Interviewer: The target is UmuD, a subunit of DNA polymerase V, from Gallibacterium, possibly just one domain of it. Its sequence is: MQLQVDTLQNAEQKYSYLPLPLYDDNPQKEYFNKQSNVHYRMDLNLYCIKKPHETFFLRVMNENLAAWGIDVGDMLIIEKTISVHLGDLVVIEKEQDLQLYEFFAEQNGELVFFSLDSRYPNITVKQLTDLNLQGVVVSTIHRLQKRRAA

The starting design is a 72-residue minibinder: SLAKAIVEKLLEAGFSPEYIADRIYEAIVELRLERNEFKKYFSPDSPVMKGFDAVEEMLRELFLEAFKKDRQ

Predicted starting complex, target first:
Amino acid sequence: MQLQVDTLQNAEQKYSYLPLPLYDDNPQKEYFNKQSNVHYRMDLNLYCIKKPHETFFLRVMNENLAAWGIDVGDMLIIEKTISVHLGDLVVIEKEQDLQLYEFFAEQNGELVFFSLDSRYPNITVKQLTDLNLQGVVVSTIHRLQKRRAA
Amino acid sequence: SLAKAIVEKLLEAGFSPEYIADRIYEAIVELRLERNEFKKYFSPDSPVMKGFDAVEEMLRELFLEAFKKDRQ
């Protein structure tokens, strides 16, 4: 009886967040484990989002980010309350716009932020609270898609 | 430092600190774009890729020196 095939597809869509197998390419483990490439079950939400109530997404619409390895259409995952360290990519709200910066350096008691968009100037502040900081980019999602109609 | 000496020579040549910082910013952007193309063909640990990282580190030092002068 295959009546549940349609019901199972709906139920599987309901459980689309079930952990999936993660394969880890470690030759040393392969000698001690007959299923050497299956170490964990992966849940993408748990992997990418540690603090769901403190996380939001930002889709990249700007071509100027290519130098940072960020392409148009990429999804950024931002954590609002994470500590900011040198080299982090941060989201700053400025002039009613969300702008991306790299925490580039700390110099002479000042924090230097390097603009990821050449249209905007670099920023220096004495402390993070002088910025309208929205969060730190903790992950990017770049989908490899083939466009057949284009 | 070498970065300080280079920036001081550029200032003596009549370039403003803002102009120097802007040109170095542009160089970092171009270097990163070139690095992105090379990483398609070379491993991260290759001497070519490490060379890109070393050049960027030097450009970052130059930028910070010029940016500091601009704010003084």

Where does it sit?

Designer: Against the target's strands around Phe104, Val112 and Phe114, and loops carrying Ala66 to Trp68 and Leu116 to Ser118. The binder's second helix contributes positions 25 to 36, and its third, positions 60 to 71. The structures and every effect I describe are computed, not measured. Each variant is compared with the template, the best design so far.

Interviewer: What is the expected affinity change for the R32M variant?

Designer: None to speak of, so the template stays. Methionine, like arginine, rests against the target's Ala67 and Trp68, but cannot form the salt bridge to Glu102. The binder's Arg60 also loses a backbone hydrogen bond. Neither link seems essential here.

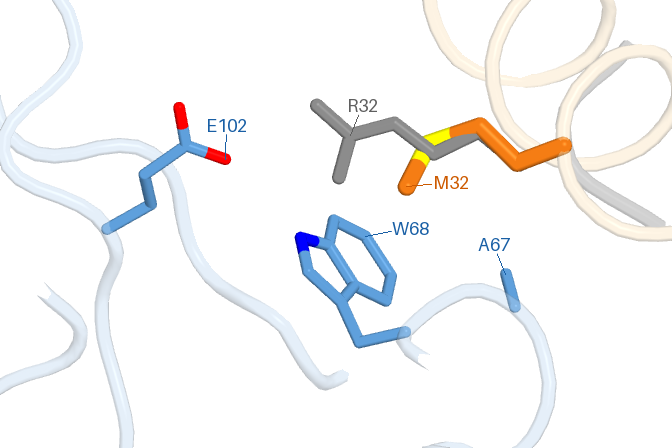
R32M is shown with the old side chain gray, the new one orange, and the target's Ala67, Trp68 and Glu102 blue. Throughout, dashed lines are the polar contacts of just the one model drawn; only those that persist from model to model count as bonds in the text.

Interviewer: Does V29R reduce the binder's predicted affinity?

Designer: No, it raises it, and this becomes the template. Valine touches only the target's Trp68. Arginine keeps that contact, reaches Ser118 and hydrogen-bonds to the backbone of the target's Asn64 and Leu116. Its long, hydrogen-donating side chain seems well suited to these loops.

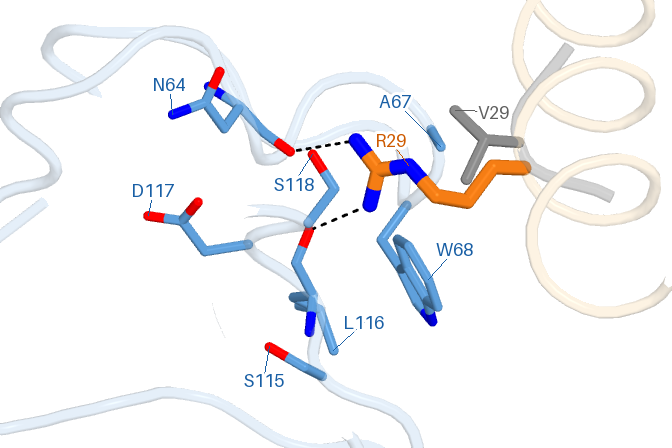
V29R appears with the target's Asn64, Trp68, Leu116 and Ser118.

Interviewer: Would Y25F strengthen the modelled grip?

Designer: Yes, greatly, and it is carried forward. Removing the hydroxyl costs a hydrogen bond to the target's Ser115 backbone, but the ring adds Phe104 and Val112 to its contacts with Phe114 and Asn122. The binder's Arg29 trades the target's Asn64 for Ser115 and gains Phe114. A nonpolar ring probably settles better into this hydrophobic patch.

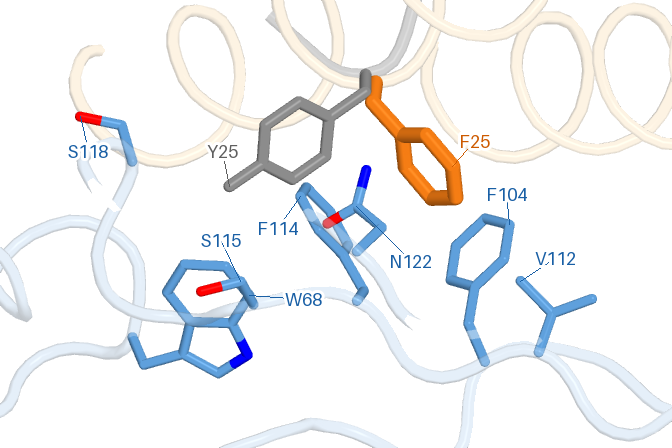
Y25F appears with the target's Phe104, Val112, Phe114, Ser115 and Asn122.

Interviewer: What change is expected from F67Y, on the third helix?

Designer: A large decrease. Phenylalanine lies against the target's Gln107, Glu110, Val112 and Thr124. Tyrosine keeps the last two and hydrogen-bonds to Thr124, while the binder's Phe25 and Ile28 lose the target's Phe104. Accommodating the hydroxyl may shift the whole binder.

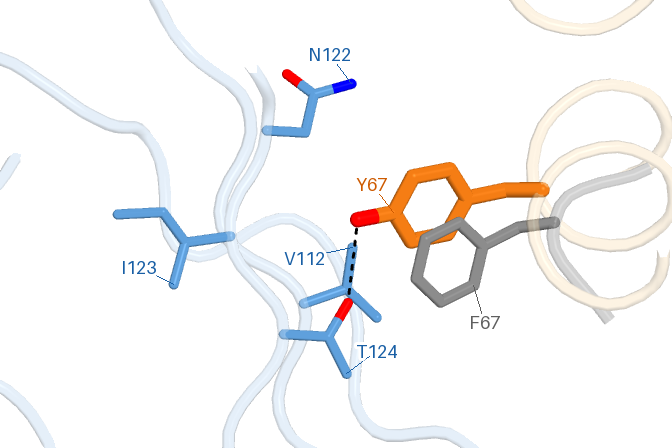
F67Y appears near the target's Val112 and Thr124, with the old binder laid onto the new pose.

Interviewer: Does F67K lower the computed affinity?

Designer: Yes, sharply. Lysine forms a salt bridge with the target's Glu110 but gives up the ring's packing. One charge pair apparently cannot replace that broad contact.

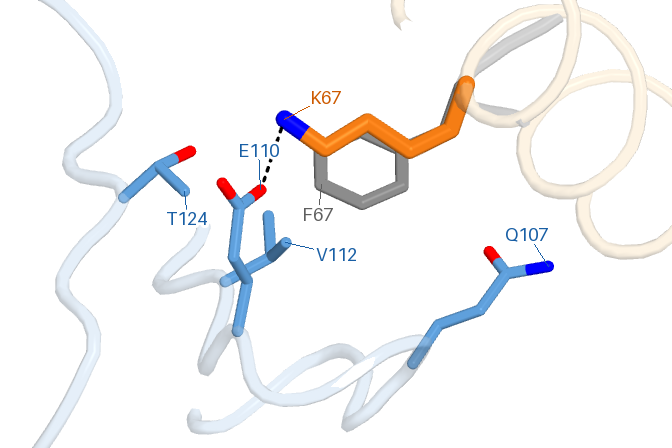
F67K appears with the target's Gln107, Glu110, Val112 and Thr124.

Interviewer: Would I28F tighten the predicted binding?

Designer: No, it weakens it greatly. Both side chains touch the target's Phe104 and Phe114, so the ring finds no new partner. Meanwhile the binder's Arg29 loses its hydrogen bond to Leu116, Arg32 loses Trp68, and Leu64 loses a backbone hydrogen bond to Gln107. The extra bulk may push these neighbours away from the target.

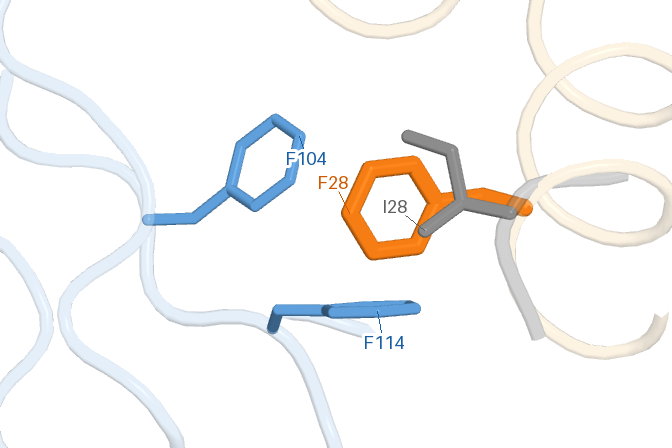
I28F appears with the target's Phe104 and Phe114.

Interviewer: What is the expected effect of L33M?

Designer: A decrease in affinity. Leucine covers the target's Ala66 and Ala67, whereas methionine touches only Ala67. The branched shape may fit these small residues better.

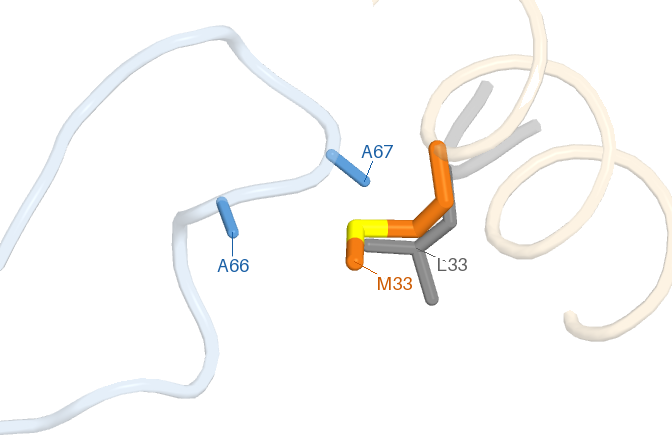
L33M appears with the target's Ala66 and Ala67.

Interviewer: Does F67H reduce the predicted affinity?

Designer: Yes, it does. Histidine stays against the target's Val112 and hydrogen-bonds to Thr124, but leaves Gln107 and Glu110. The smaller, polar ring seems only a partial substitute for phenylalanine.

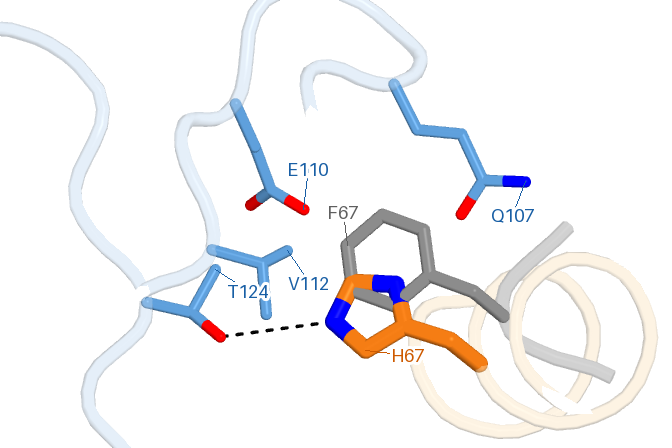
F67H appears with the target's Gln107, Glu110, Val112 and Thr124.

Interviewer: Would R29S strengthen the modelled interaction?

Designer: No, it weakens it drastically, leaving no reliable placement for the binder. Arginine touches the target's Trp68, Phe114 and Ser118 and hydrogen-bonds to the backbone of Ser115 and Leu116. Serine is presumably too short to span that space.

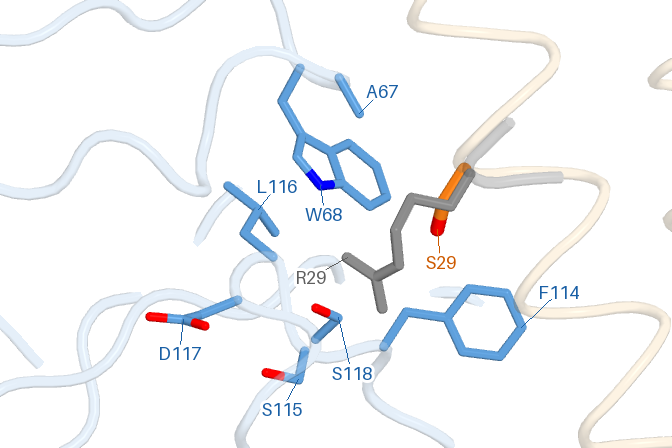
R29S appears with the target's Trp68, Phe114, Ser115, Leu116 and Ser118.

Interviewer: What affinity change is expected for L64F?

Designer: Hardly any, so the template keeps leucine. Phenylalanine still touches the target's Gln107 and adds Ala105, but the backbone hydrogen bond to Gln107 goes. There seems to be room for a ring, with little to gain from it.

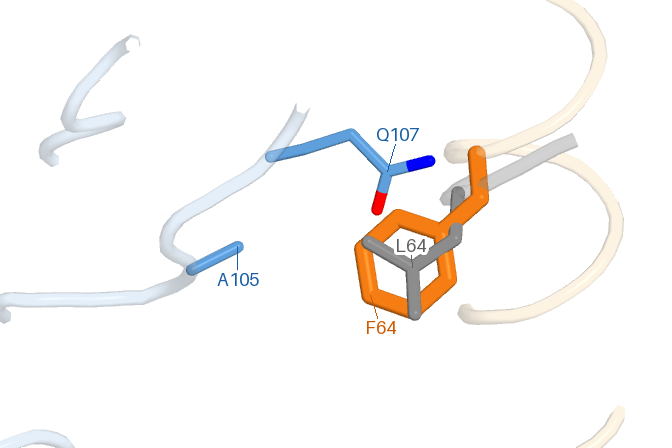
L64F appears with the target's Ala105 and Gln107.

Interviewer: Does F67L cost any predicted affinity?

Designer: Yes, a great deal. Of the ring's partners on the target, leucine keeps only Val112. The binder's Phe25 also loses Phe104, and Arg29 loses Phe114 and its hydrogen bond to Ser115. Being hydrophobic is apparently not enough at this position.

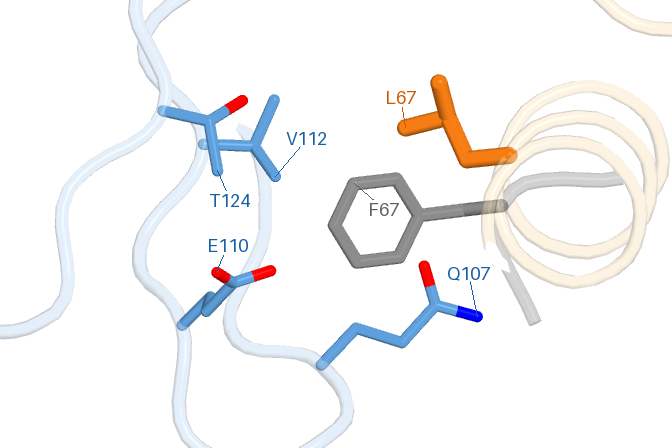
F67L appears with the target's Gln107, Glu110, Val112 and Thr124.

Interviewer: Would R29L improve the computed grip?

Designer: No, it weakens it severely, and the binder's position becomes uncertain. Leucine offers a nonpolar surface, but its side chain cannot donate arginine's hydrogen bonds to the target's Ser115 and Leu116, which probably help anchor the helix.

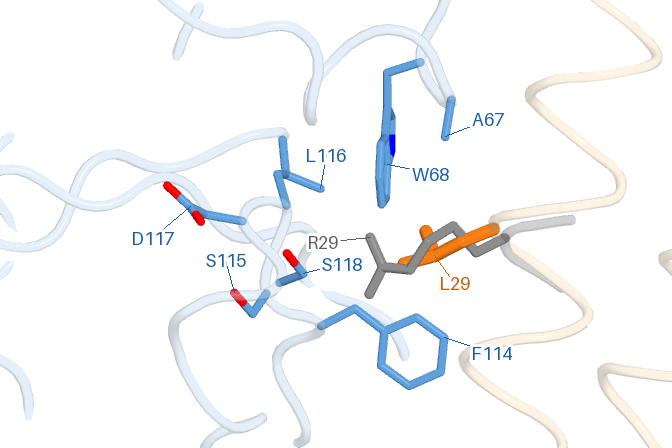
R29L appears with the target's Trp68, Phe114, Ser115 and Leu116.

Interviewer: What is the expected change with F25Q?

Designer: A decrease. Glutamine keeps the target's Phe114 and hydrogen-bonds to Asn122 and the Ser115 backbone, but no longer touches Phe104 or Val112. Taken with tyrosine, this suggests that nonpolar packing is worth more here than hydrogen bonds.

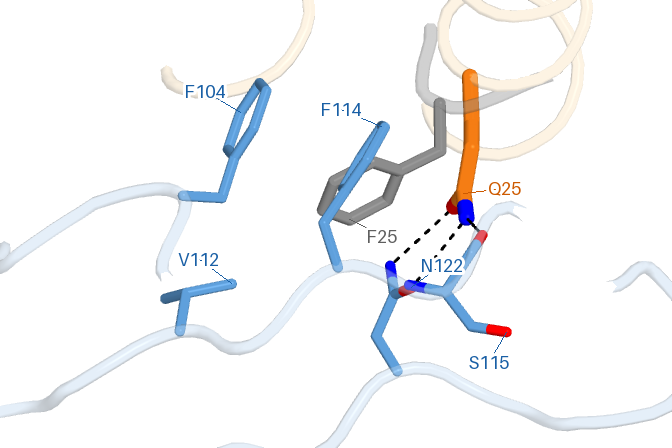
F25Q appears with the target's Phe104, Val112, Phe114, Ser115 and Asn122.

Interviewer: Does L33Y reduce the modelled affinity?

Designer: Yes, it lowers it. Tyrosine touches the target's Ala66 and Ala67 just as leucine does, so the contacts don't explain the drop.

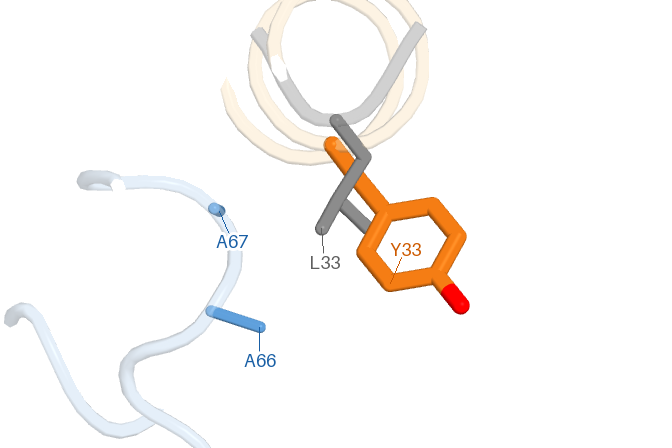
L33Y appears with the target's Ala66 and Ala67.

Interviewer: Would R29T strengthen the predicted binding?

Designer: No, it is far weaker, again with no trustworthy docked arrangement. Threonine can donate a hydrogen bond, but probably cannot reach the target backbone as arginine does. Valine, also short, gives a defined pose in the starting design, so length may not be the whole story.

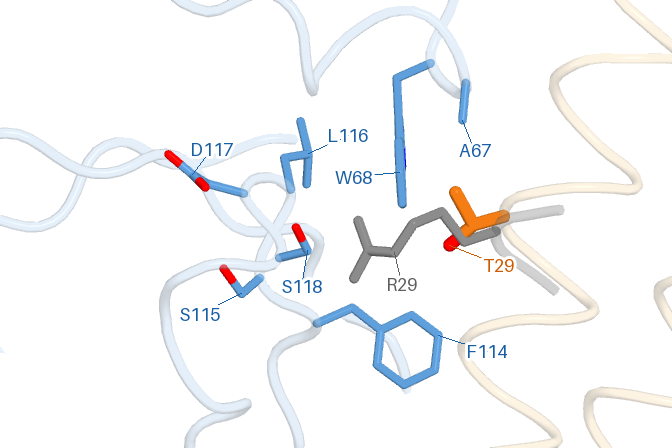
R29T appears with the target's Trp68, Phe114, Ser115 and Leu116.

Interviewer: What should we expect from F67N?

Designer: A large drop in predicted affinity. Asparagine only grazes the target's Gln107, Val112 and Thr124. As with leucine here, the binder's Phe25 loses Phe104 and Arg29 loses Phe114, suggesting that this ring helps seat the other helix too.

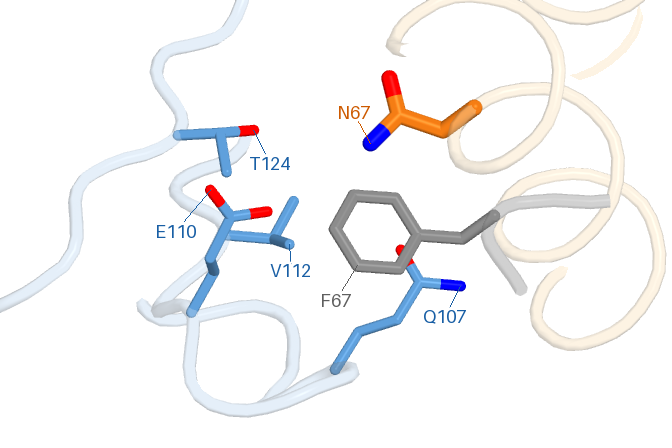
F67N appears with the target's Gln107, Glu110, Val112 and Thr124.

Interviewer: Does R60V lower the computed affinity?

Designer: Yes, steeply. Valine still touches the target's Phe104 but cannot make arginine's hydrogen bond to its backbone. That bond also disappears in R32M without apparent cost, so arginine's length, or its charge near the target's Glu102, may matter as well.

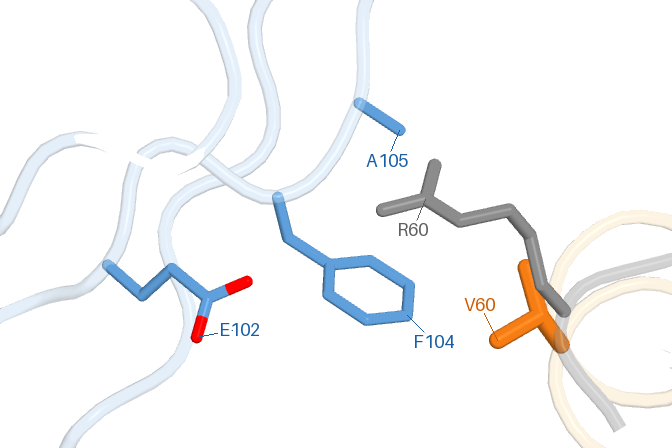
R60V appears with the target's Glu102, Phe104 and Ala105.

Interviewer: Would F63W strengthen the modelled grip?

Designer: Yes, it strengthens it, and becomes the template. Tryptophan keeps phenylalanine's contacts with the target's Phe104 and Val112 and extends to Ala105. The wider ring seems to outweigh losses nearby, including the binder's Leu64 hydrogen bond to Gln107 and Phe67's contact with Thr124.

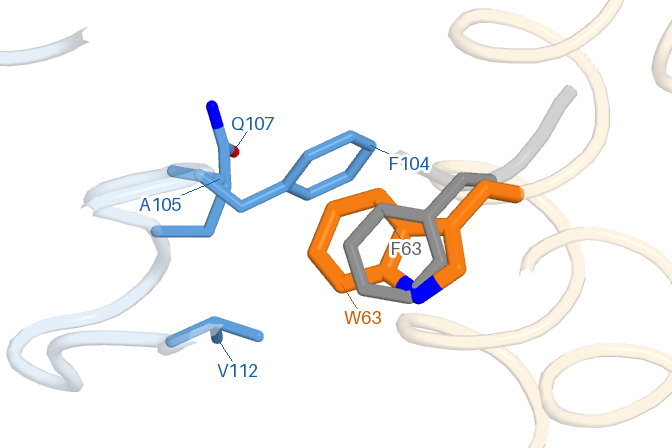
F63W appears with the target's Phe104, Ala105, Gln107 and Val112.

Interviewer: Which design comes out best overall?

Designer: The one carrying V29R, Y25F and F63W. It is predicted to bind far better than the start, with a confidently modelled interface. Its sequence is: SLAKAIVEKLLEAGFSPEYIADRIFEAIRELRLERNEFKKYFSPDSPVMKGFDAVEEMLRELWLEAFKKDRQ

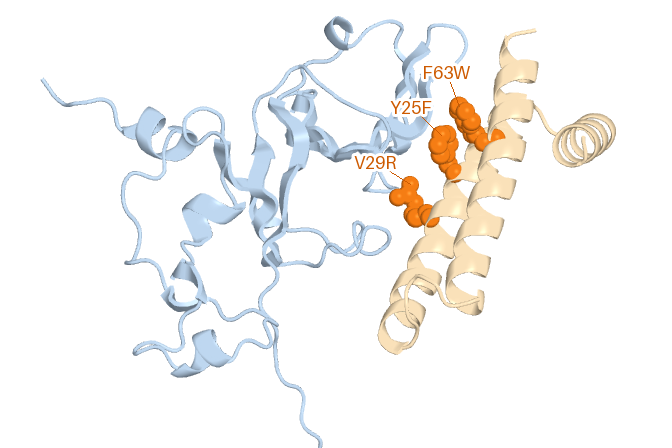
The whole final complex is shown with the target pale blue, the binder pale orange, and the side chains that differ from the start as orange spheres.

Interviewer: So what does this target want from a binder?

Designer: The predictions favor nonpolar cover for the target's Phe104, Val112 and Phe114, supplied by the binder's Phe25, Ile28, Trp63 and Phe67. Around that core they favor arginine at binder position 29, reaching the target's Ser115 and Leu116 backbone, and at 60, beside Glu102 and the Phe104 backbone. Leucine at 33 suits the target's Ala66 and Ala67. Binder positions 32 and 64 look more forgiving, each tolerating the swap tried.

They argue against shortening Arg29 or Arg60, putting a ring at 28, or using methionine or tyrosine at 33. At 25 and 67, avoid trading phenylalanine for polar groups, even ones that make a new hydrogen bond or salt bridge, and at 67 even leucine falls well short.